The target is a tetratricopeptide repeat protein from Bacilli, a fold built from paired helices that often serves as a docking surface for other proteins. The binder is an antibody Fv, with a heavy chain (HC) and a light chain (LC). Structures and effects alike are a structural model's predictions here: plausible, but not verified by experiment. Residues are numbered sequentially along each chain shown.

Target sequence: MFKGLFKKRNSHVPKKEENQTPETKPARDPEELKQELHHLQQQLRQAEDGDKITILNNLGQIYQELGDADQAIQYFEKSLAEKEQFGSAYNGLLFLYDRKRQEAARAKNDDEIQKWVSKMDRLVDMSKRVMRSSLS
Starting design: VH: QVQLKESGPDLVQPSQTLSLTCTVSGFSLTDYSIHWVRQPPGKGLEWVGTLMYFGLPFYNSALKSRLSISRDTSKNQVFLKLSSLETEDTAMYYCTRVDQRPNGSWLDDYWGQGTSVTVSS VL: DIQMTQTTSSLSASLGDRVTFSCRASQDIQNYLNWYQQKPDGTVKLLIFYASNLYSGVPSRFSGSGSGTDYSLTIANLEQEDFATYFCQQYFIPLATFGSGTKLEIK

Here is the predicted structure of the unmutated complex.
Amino acid sequence: MFKGLFKKRNSHVPKKEENQTPETKPARDPEELKQELHHLQQQLRQAEDGDKITILNNLGQIYQELGDADQAIQYFEKSLAEKEQFGSAYNGLLFLYDRKRQEAARAKNDDEIQKWVSKMDRLVDMSKRVMRSSLS
Amino acid sequence: QVQLKESGPDLVQPSQTLSLTCTVSGFSLTDYSIHWVRQPPGKGLEWVGTLMYFGLPFYNSALKSRLSISRDTSKNQVFLKLSSLETEDTAMYYCTRVDQRPNGSWLDDYWGQGTSVTVSS
Amino acid sequence: DIQMTQTTSSLSASLGDRVTFSCRASQDIQNYLNWYQQKPDGTVKLLIFYASNLYSGVPSRFSGSGSGTDYSLTIANLEQEDFATYFCQQYFIPLATFGSGTKLEIK
Repeated sequence: MFKGLFKKRNSHVPKKEENQTPETKPARDPEELKQELHHLQQQLRQAEDGDKITILNNLGQIYQELGDADQAIQYFEKSLAEKEQFGSAYNGLLFLYDRKRQEAARAKNDDEIQKWVSKMDRLVDMSKRVMRSSLS
Repeated sequence: QVQLKESGPDLVQPSQTLSLTCTVSGFSLTDYSIHWVRQPPGKGLEWVGTLMYFGLPFYNSALKSRLSISRDTSKNQVFLKLSSLETEDTAMYYCTRVDQRPNGSWLDDYWGQGTSVTVSS
Repeated sequence: DIQMTQTTSSLSASLGDRVTFSCRASQDIQNYLNWYQQKPDGTVKLLIFYASNLYSGVPSRFSGSGSGTDYSLTIANLEQEDFATYFCQQYFIPLATFGSGTKLEIK
């Protein structure tokens, strides 16, 4: 029976460029994202403490889809400052911090590399705290 | 070419320690996390543990007291040690590469062929 | 820990049929959910990631849906190669757990 998976033949493509274009679906329409962004920002100004984390996570996600890594990081960091937990903020920061470290490394910017390594270390420390509390 | 290959003993005795090695090629262990996944005969896939690309292991809570996952990045190897073996540890053991995507997704995009381990007297 | 439940252990279907597999999480996993196919020879392949995104090279007859705690995989127009076992997996937390699997058998 012929395969269910067609690719992985191109050994010359670097890791991040080997993901095949169709699987990385296009982001949502940028105008729809910007409209949703404005809506969420309004909701955040009105939010009570209990709803705030969800709105912050959604803002981080929208900024990430728009390609604004700096804003995405800020909102995900605000989310984890409200509550240390696994989820979309943790997963988003794992990806974004590593991308920033890689960009700094390609630019040979040692100060930026250390900045993102330090943020990664703090995220790792948070992971250990969350794992410890959930297992106790 | 991305490849993962599991190796280790195929028959071990109860109370012994299982030692498996996942040897990888075509990528760096500092760029991708690794899952260990097992499948007992006739049963489903069970996540055993993860070694994150930054070196922190996460373990299945049912196995945590007996489980150790580590790596040697210079040898492109990830290690699984499972102590105090029981017959219920009989399974096919896989290692997988975990890719992180921009939307925060984690994908087991490449799987090893698996290695069969039988725990029996 | 997040438990992933696939209550149906097997399904029977014919070529050309449409089938749906169900997966339930013990808590909201915010679409951090993958689907995998395991062939009888033990080969495992990724089908769907982030609940609904089709992985590269997977036929368009596969689709994923759902949110929160309830997720589904659908195969339209079953082909011979689709008779396999299907697993869901959460990755909302680093303890990436799988469902027990649903075997699709030819009727």

In the starting model, the binder sits across several target helices. From CDR-H2, HC Y53 hydrogen-bonds through its side chain to the backbone of target L94 and rests against D98 and M120. HC F54 nestles against L94 and V124, L56 lies along K128, and F58 meets M131. In CDR-H3, HC P102 gives a backbone hydrogen bond to Q64 and touches F95, while W106 covers L94. On the light chain, Y32 lies against S88 and N91, F49 against E23, F92 against G87, I93 and P94 against F86, and L95 against M131. This design is the first parent sequence.

Problem: LC Y55 sits in CDR-L2, at the edge of the interface. A candidate makes the change Y55Q, replacing an aromatic ring with a smaller polar amide. What happens?

Solution: The candidate is a poorer predicted binder, and the parent sequence stays. Y55 makes only slight contact with target E23, and the model finds no reliable placement for Q55. Loss of the aromatic ring may matter, but so faint a contact doesn't really explain the result.

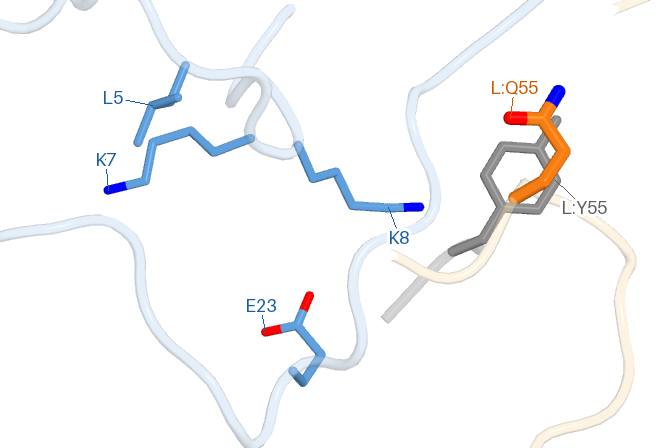
Close-up of LC Y55Q with target residues L5, K7, K8 and E23; the old side chain is gray, the new one orange and the target's residues blue. Only one of the repeated predictions is pictured each time, with dashes for its possible hydrogen bonds; only those that persist from model to model count as bonds in the text.

Problem: The next candidate carries two changes on the same parent sequence, HC D99W/LC L95Y. One puts a large aromatic in CDR-H3, the other a bulkier, more polar residue in CDR-L3. Does the pair help?

Solution: Together they are predicted to impair binding, so the parent sequence is kept. D99 has no lasting contact with the target, whereas L95 lies against M131. Neither new side chain is placed reliably. Tyrosine may suit the greasy M131 less well than leucine, but the pair cannot show which change does the harm.

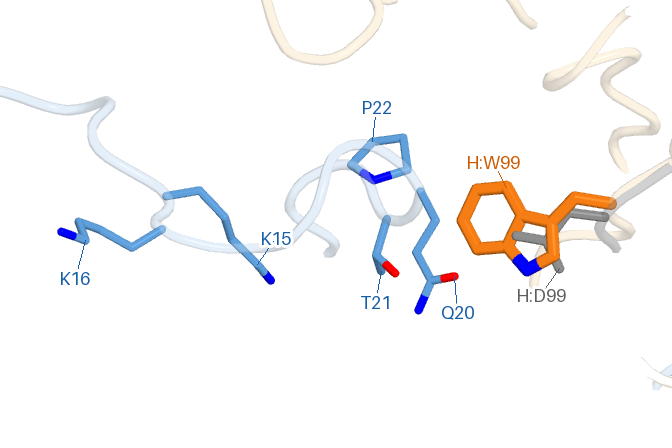
Close-up of HC D99W with target residues K15, K16, Q20, T21 and P22.

Problem: HC P102 is in the middle of CDR-H3. With the parent sequence unchanged, a candidate tries P102V, trading the proline ring for a branched aliphatic side chain. Is that a fair swap?

Solution: P102V is predicted to be damaging, and it is not carried forward. In the parent sequence, P102 contributes a backbone hydrogen bond to target Q64 and leans on F95; the model gives no trustworthy position for V102. Valine lacks the ring that restrains proline's backbone, which may make this arrangement harder to hold.

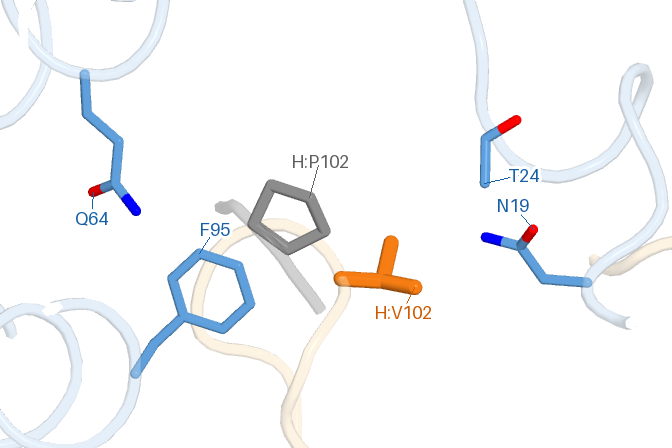
Close-up of HC P102V, laid onto the earlier design's pose, with target residues N19, T24, Q64 and F95.

Problem: HC F54 is one of the CDR-H2 residues facing the target's helices. The change F54L keeps it hydrophobic but removes the ring. How does the candidate compare with the same parent sequence?

Solution: The change is predicted to be tolerated, with no clear gain or loss, and the parent sequence stays. F54 fits against L94 and V124; L54 keeps no lasting contact, and the whole pose shifts. Leucine's hydrophobic character may soften the loss, though the contacts alone would suggest a larger penalty.

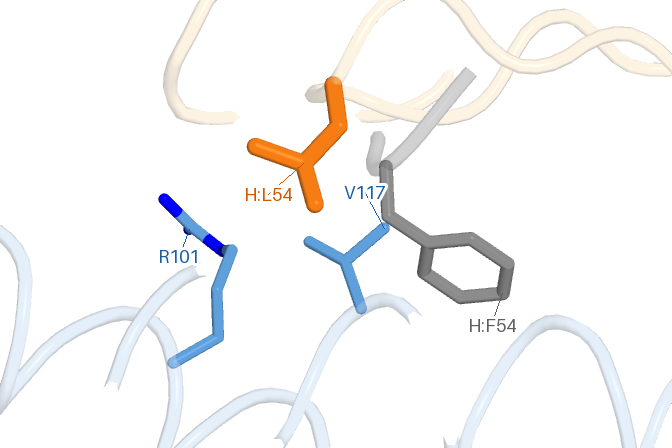
Close-up of HC F54L, with the old binder laid onto the new pose and target residues R101 and V117.

Problem: LC P94, in CDR-L3, is a compact residue next to a target aromatic. Still on the starting design, a candidate makes the change P94W. Does a larger aromatic surface pay off?

Solution: No; this is a far poorer predicted binder, and the change is dropped. P94 sits snugly against F86, while W94 has no dependable placement. The likely reason is size: tryptophan is much bulkier than proline and may not fit here.

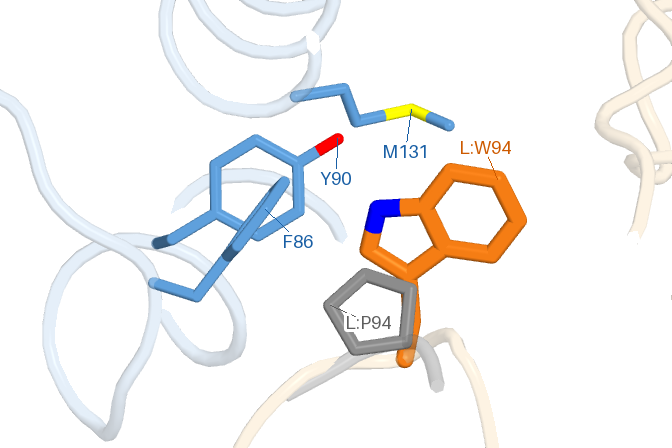
Close-up of LC P94W with target residues F86, Y90 and M131.

Problem: A candidate combines two light-chain changes, Y32E/Y55F. The first puts a negative charge in CDR-L1; the second only strips a hydroxyl in CDR-L2. What does the pair do to the parent sequence?

Solution: The pair is predicted to be severely damaging, and the parent sequence remains the starting design. Y32 rests against S88 and N91, while Y55 only grazes E23; the model places neither replacement with confidence. Glutamate's charge and missing ring make it a plausible culprit, but the changes were not separated.

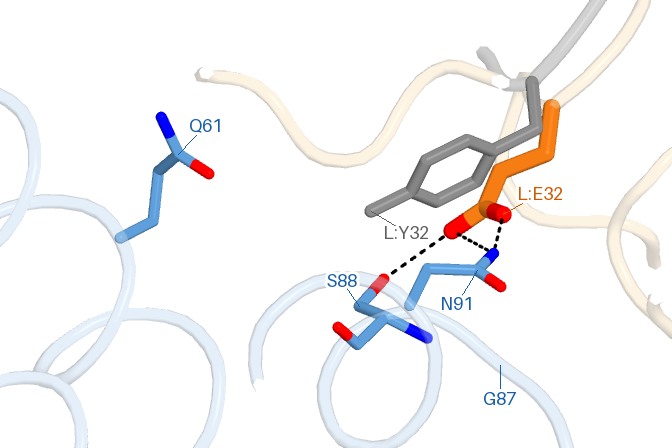
Close-up of LC Y32E with target residues Q61, G87, S88 and N91.

Problem: LC N53 lies in CDR-L2, near both a lysine and a glutamate of the target. The candidate N53R adds a long, positively charged side chain to the parent sequence. Which neighbor matters more?

Solution: Neither tips the balance: the candidate is predicted to bind about as well as the parent sequence, which is retained. The light touch between N53 and K25 disappears, perhaps because arginine and lysine carry like charges. The pose shifts, and HC P102 comes to rest against E23, yet R53 itself gains no lasting contact.

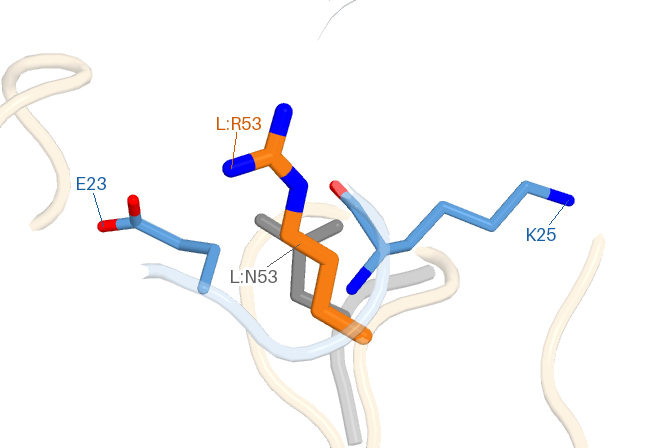
Close-up of LC N53R with target residues E23 and K25.

Problem: Back to LC Y32 in CDR-L1, again on the starting design. The change Y32W keeps an aromatic side chain but makes it larger. Is aromaticity enough?

Solution: Apparently not, as Y32W is a poorer predicted binder and is left behind. The tyrosine's contacts with S88 and N91 have no reliable counterpart in the tryptophan model. Since the aromatic character is kept, the added bulk is the likelier problem.

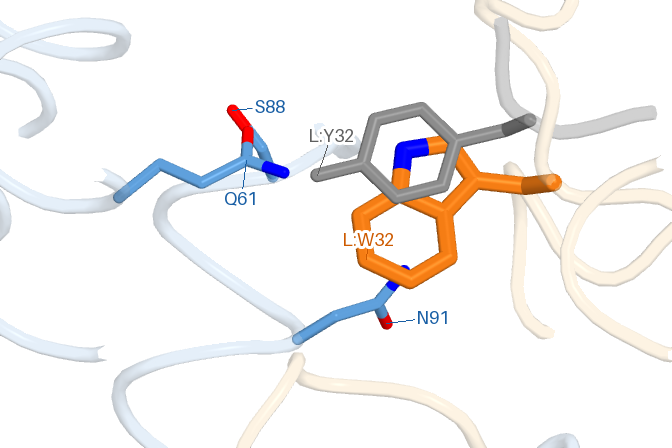
Close-up of LC Y32W with target residues Q61, S88 and N91.

Problem: HC D99 returns, this time alone. The change D99V replaces a charged CDR-H3 residue with a small hydrophobic one. What does the parent sequence gain or lose?

Solution: D99V is predicted to improve binding, and the candidate becomes the new parent sequence. Neither D99 nor V99 touches the target steadily, so the effect must be indirect. As the pose shifts, HC Q100 gains a side-chain hydrogen bond to the backbone of N91, and W106 gains one to N91, while Y53 loses its bond to the backbone of L94. Removing a charge may let the loop settle differently, but the contacts do not prove it.

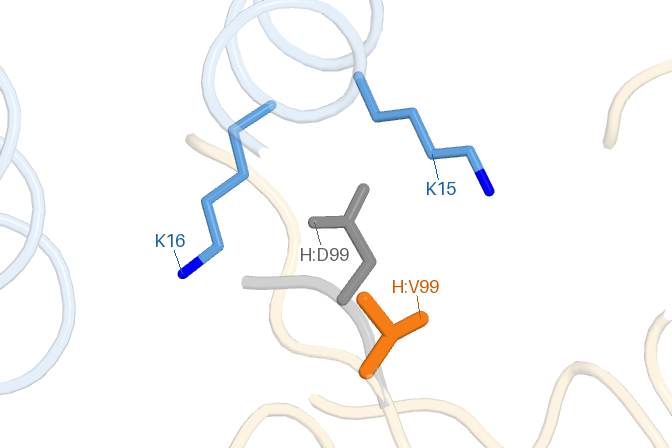
Close-up of HC D99V with target residues K15 and K16.

Problem: With HC V99 now in the parent sequence, LC Y32 is changed once more. Y32F removes just the hydroxyl and keeps the ring. How much can one small group matter?

Solution: A great deal, in this prediction: Y32F is a far better predicted binder and becomes the parent sequence. F32 holds the same contacts with S88 and N91. The pose shifts, HC N103 gains a backbone hydrogen bond to Q61, and two contacts go: HC W106 with L94, and LC S52 with K25. A plausible reading is that this spot favors a ring of phenylalanine's size without a polar group.

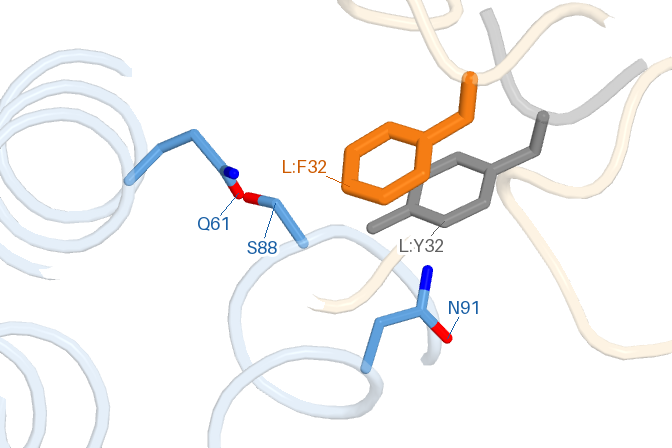
Close-up of LC Y32F with target residues Q61, S88 and N91.

Problem: The parent sequence now holds HC V99 and LC F32. A candidate adds HC R101Y/LC Y91L, swapping a charge for an aromatic in CDR-H3 and an aromatic for an aliphatic in CDR-L3. Does it move forward?

Solution: It does: the pair is predicted to be advantageous and joins the parent sequence. The local contacts are thin. R101 brushes T21, P22 and F95, and Y101 only F95; residue 91 skims N91 before and after. HC D31 also loses its contact with P14. These contacts do not explain the gain, and the credit cannot be divided between the changes.

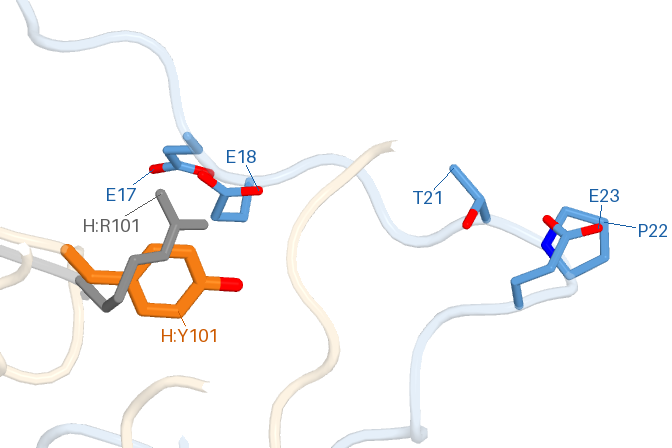
Close-up of HC R101Y with target residues E17, E18, T21, P22 and E23.

Problem: A candidate now takes the updated parent sequence and makes HC Y101N/LC S52K. Asparagine is small and polar; lysine brings a positive charge to CDR-L2. What is the net effect?

Solution: There is essentially none, so the pair is predicted to be tolerated and the parent sequence stands. N101 still brushes F95, while K52 loses the slight contact that S52 made with K25, possibly through like-charge repulsion. In the shifted pose, HC Y53 reaches R9, HC N103 meets E65 and LC N53 meets A27, without a clear predicted benefit.

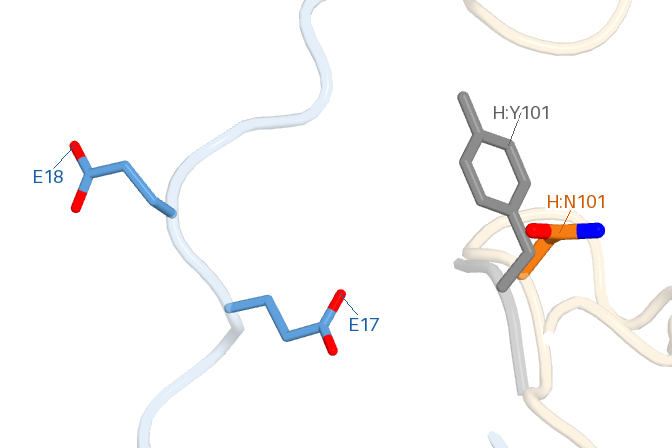
Close-up of HC Y101N with target residues E17 and E18.

Problem: HC G104 has no side chain and sits in CDR-H3 close to the target. The change G104R puts a long, charged one there. Do extra contacts strengthen the parent sequence?

Solution: The candidate is a far poorer predicted binder, despite its many new contacts. G104 only skims Q64, N91 and F95. R104 hydrogen-bonds to Q61, Q64 and S88 and also presses on F76, N91 and G92, while HC W106 regains L94. In exchange, HC N103 loses its backbone bond to Q61, and LC Y50 loses hydrogen bonds to Q61 and E65. The large side chain probably displaces a better arrangement. The parent sequence is unchanged.

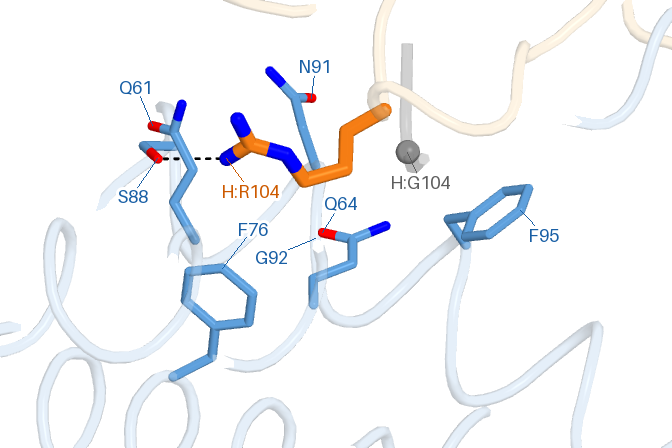
Close-up of HC G104R with target residues Q61, Q64, F76, S88, N91, G92 and F95.

Problem: The change V99D restores the starting aspartate in the current parent sequence. Does it undo the earlier step?

Solution: Not noticeably; V99D is predicted to be tolerated, and V99 stays in the parent sequence. Residue 99 again has no lasting contact either way. The pose shifts, HC D31 regains P14 and LC L95 loses M131. The value of valine here seems to depend on the surrounding sequence.

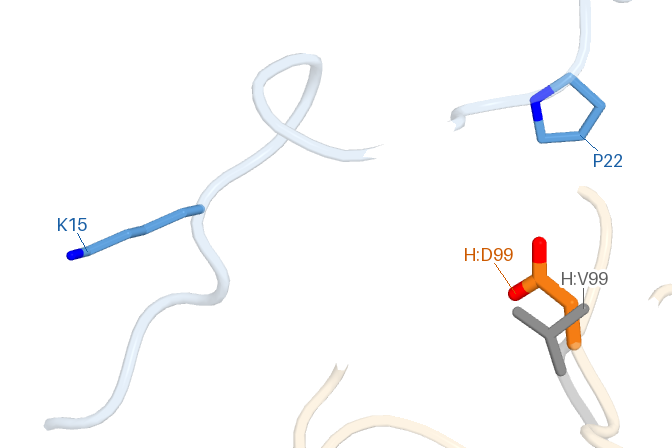
Close-up of HC V99D with target residues K15 and P22.

Problem: HC Y101 is changed to a larger aromatic, Y101W, in the same parent sequence. Does more ring help?

Solution: Binding is predicted to be about the same, so Y101 remains. W101 adds a glancing touch on T21 to the one on F95, while HC K64 loses its contact with L135. The side chain is bigger, but its hold on the target is hardly firmer.

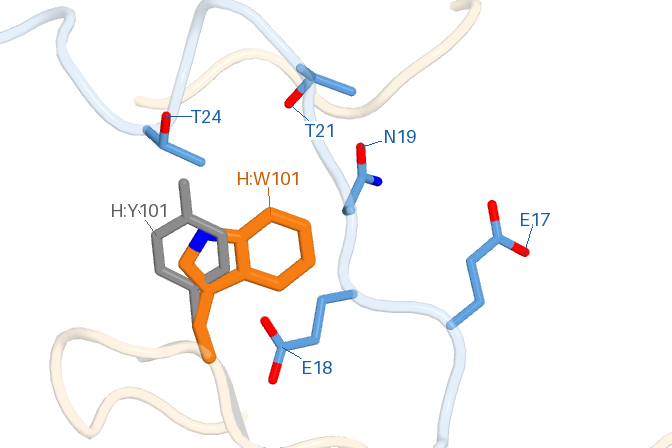
Close-up of HC Y101W with target residues E17, E18, N19, T21 and T24.

The overall best is therefore the parent sequence carrying HC D99V/R101Y and LC Y32F/Y91L, a far better predicted binder than the starting design.

Final design: VH: QVQLKESGPDLVQPSQTLSLTCTVSGFSLTDYSIHWVRQPPGKGLEWVGTLMYFGLPFYNSALKSRLSISRDTSKNQVFLKLSSLETEDTAMYYCTRVVQYPNGSWLDDYWGQGTSVTVSS VL: DIQMTQTTSSLSASLGDRVTFSCRASQDIQNFLNWYQQKPDGTVKLLIFYASNLYSGVPSRFSGSGSGTDYSLTIANLEQEDFATYFCQQLFIPLATFGSGTKLEIK

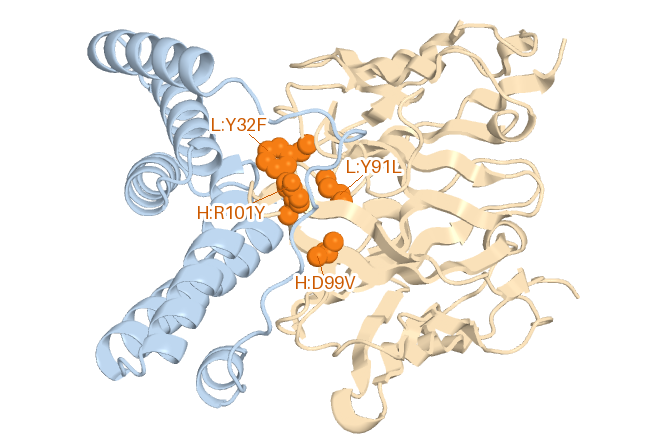
The whole final complex, with the target pale blue, the binder pale orange and the side chains that differ from the start shown as orange spheres.

What the predictions favor for this target is a broad hydrophobic footing with a few well-placed polar contacts. In the final model, HC F54, L56 and F58 cover F2, F6, F86, L94, V124, K128 and M131, so hydrophobic side chains suit CDR-H2, although F54L is tolerated. In CDR-L3, I93 and P94 meet F86 and L95 meets M131. Keep position 94 compact, since tryptophan is predicted to be very damaging there.

LC position 32 gives the clearest lesson. Facing S88 and N91, it favors phenylalanine over tyrosine and disfavors tryptophan; glutamate also looks unsuitable, though it was tried only alongside another change.

In CDR-H3, the predictions favor keeping P102, whose backbone bonds to Q64, and G104, where a bulky arginine costs more than its contacts return. The backbone of N103 bonds to Q61, and the side chains of Q100 and W106 bond to N91 and its surroundings. LC Y50 adds hydrogen bonds to Q61 and E65, and LC Q30 to N58 and S88.

Other positions call for caution. HC V99 helps in one setting and matters little in another, HC 101 accepts tyrosine, asparagine or tryptophan about equally, and the separate value of LC L91 is unknown. Above all, avoid judging a change by its number of new contacts: what it displaces can matter more.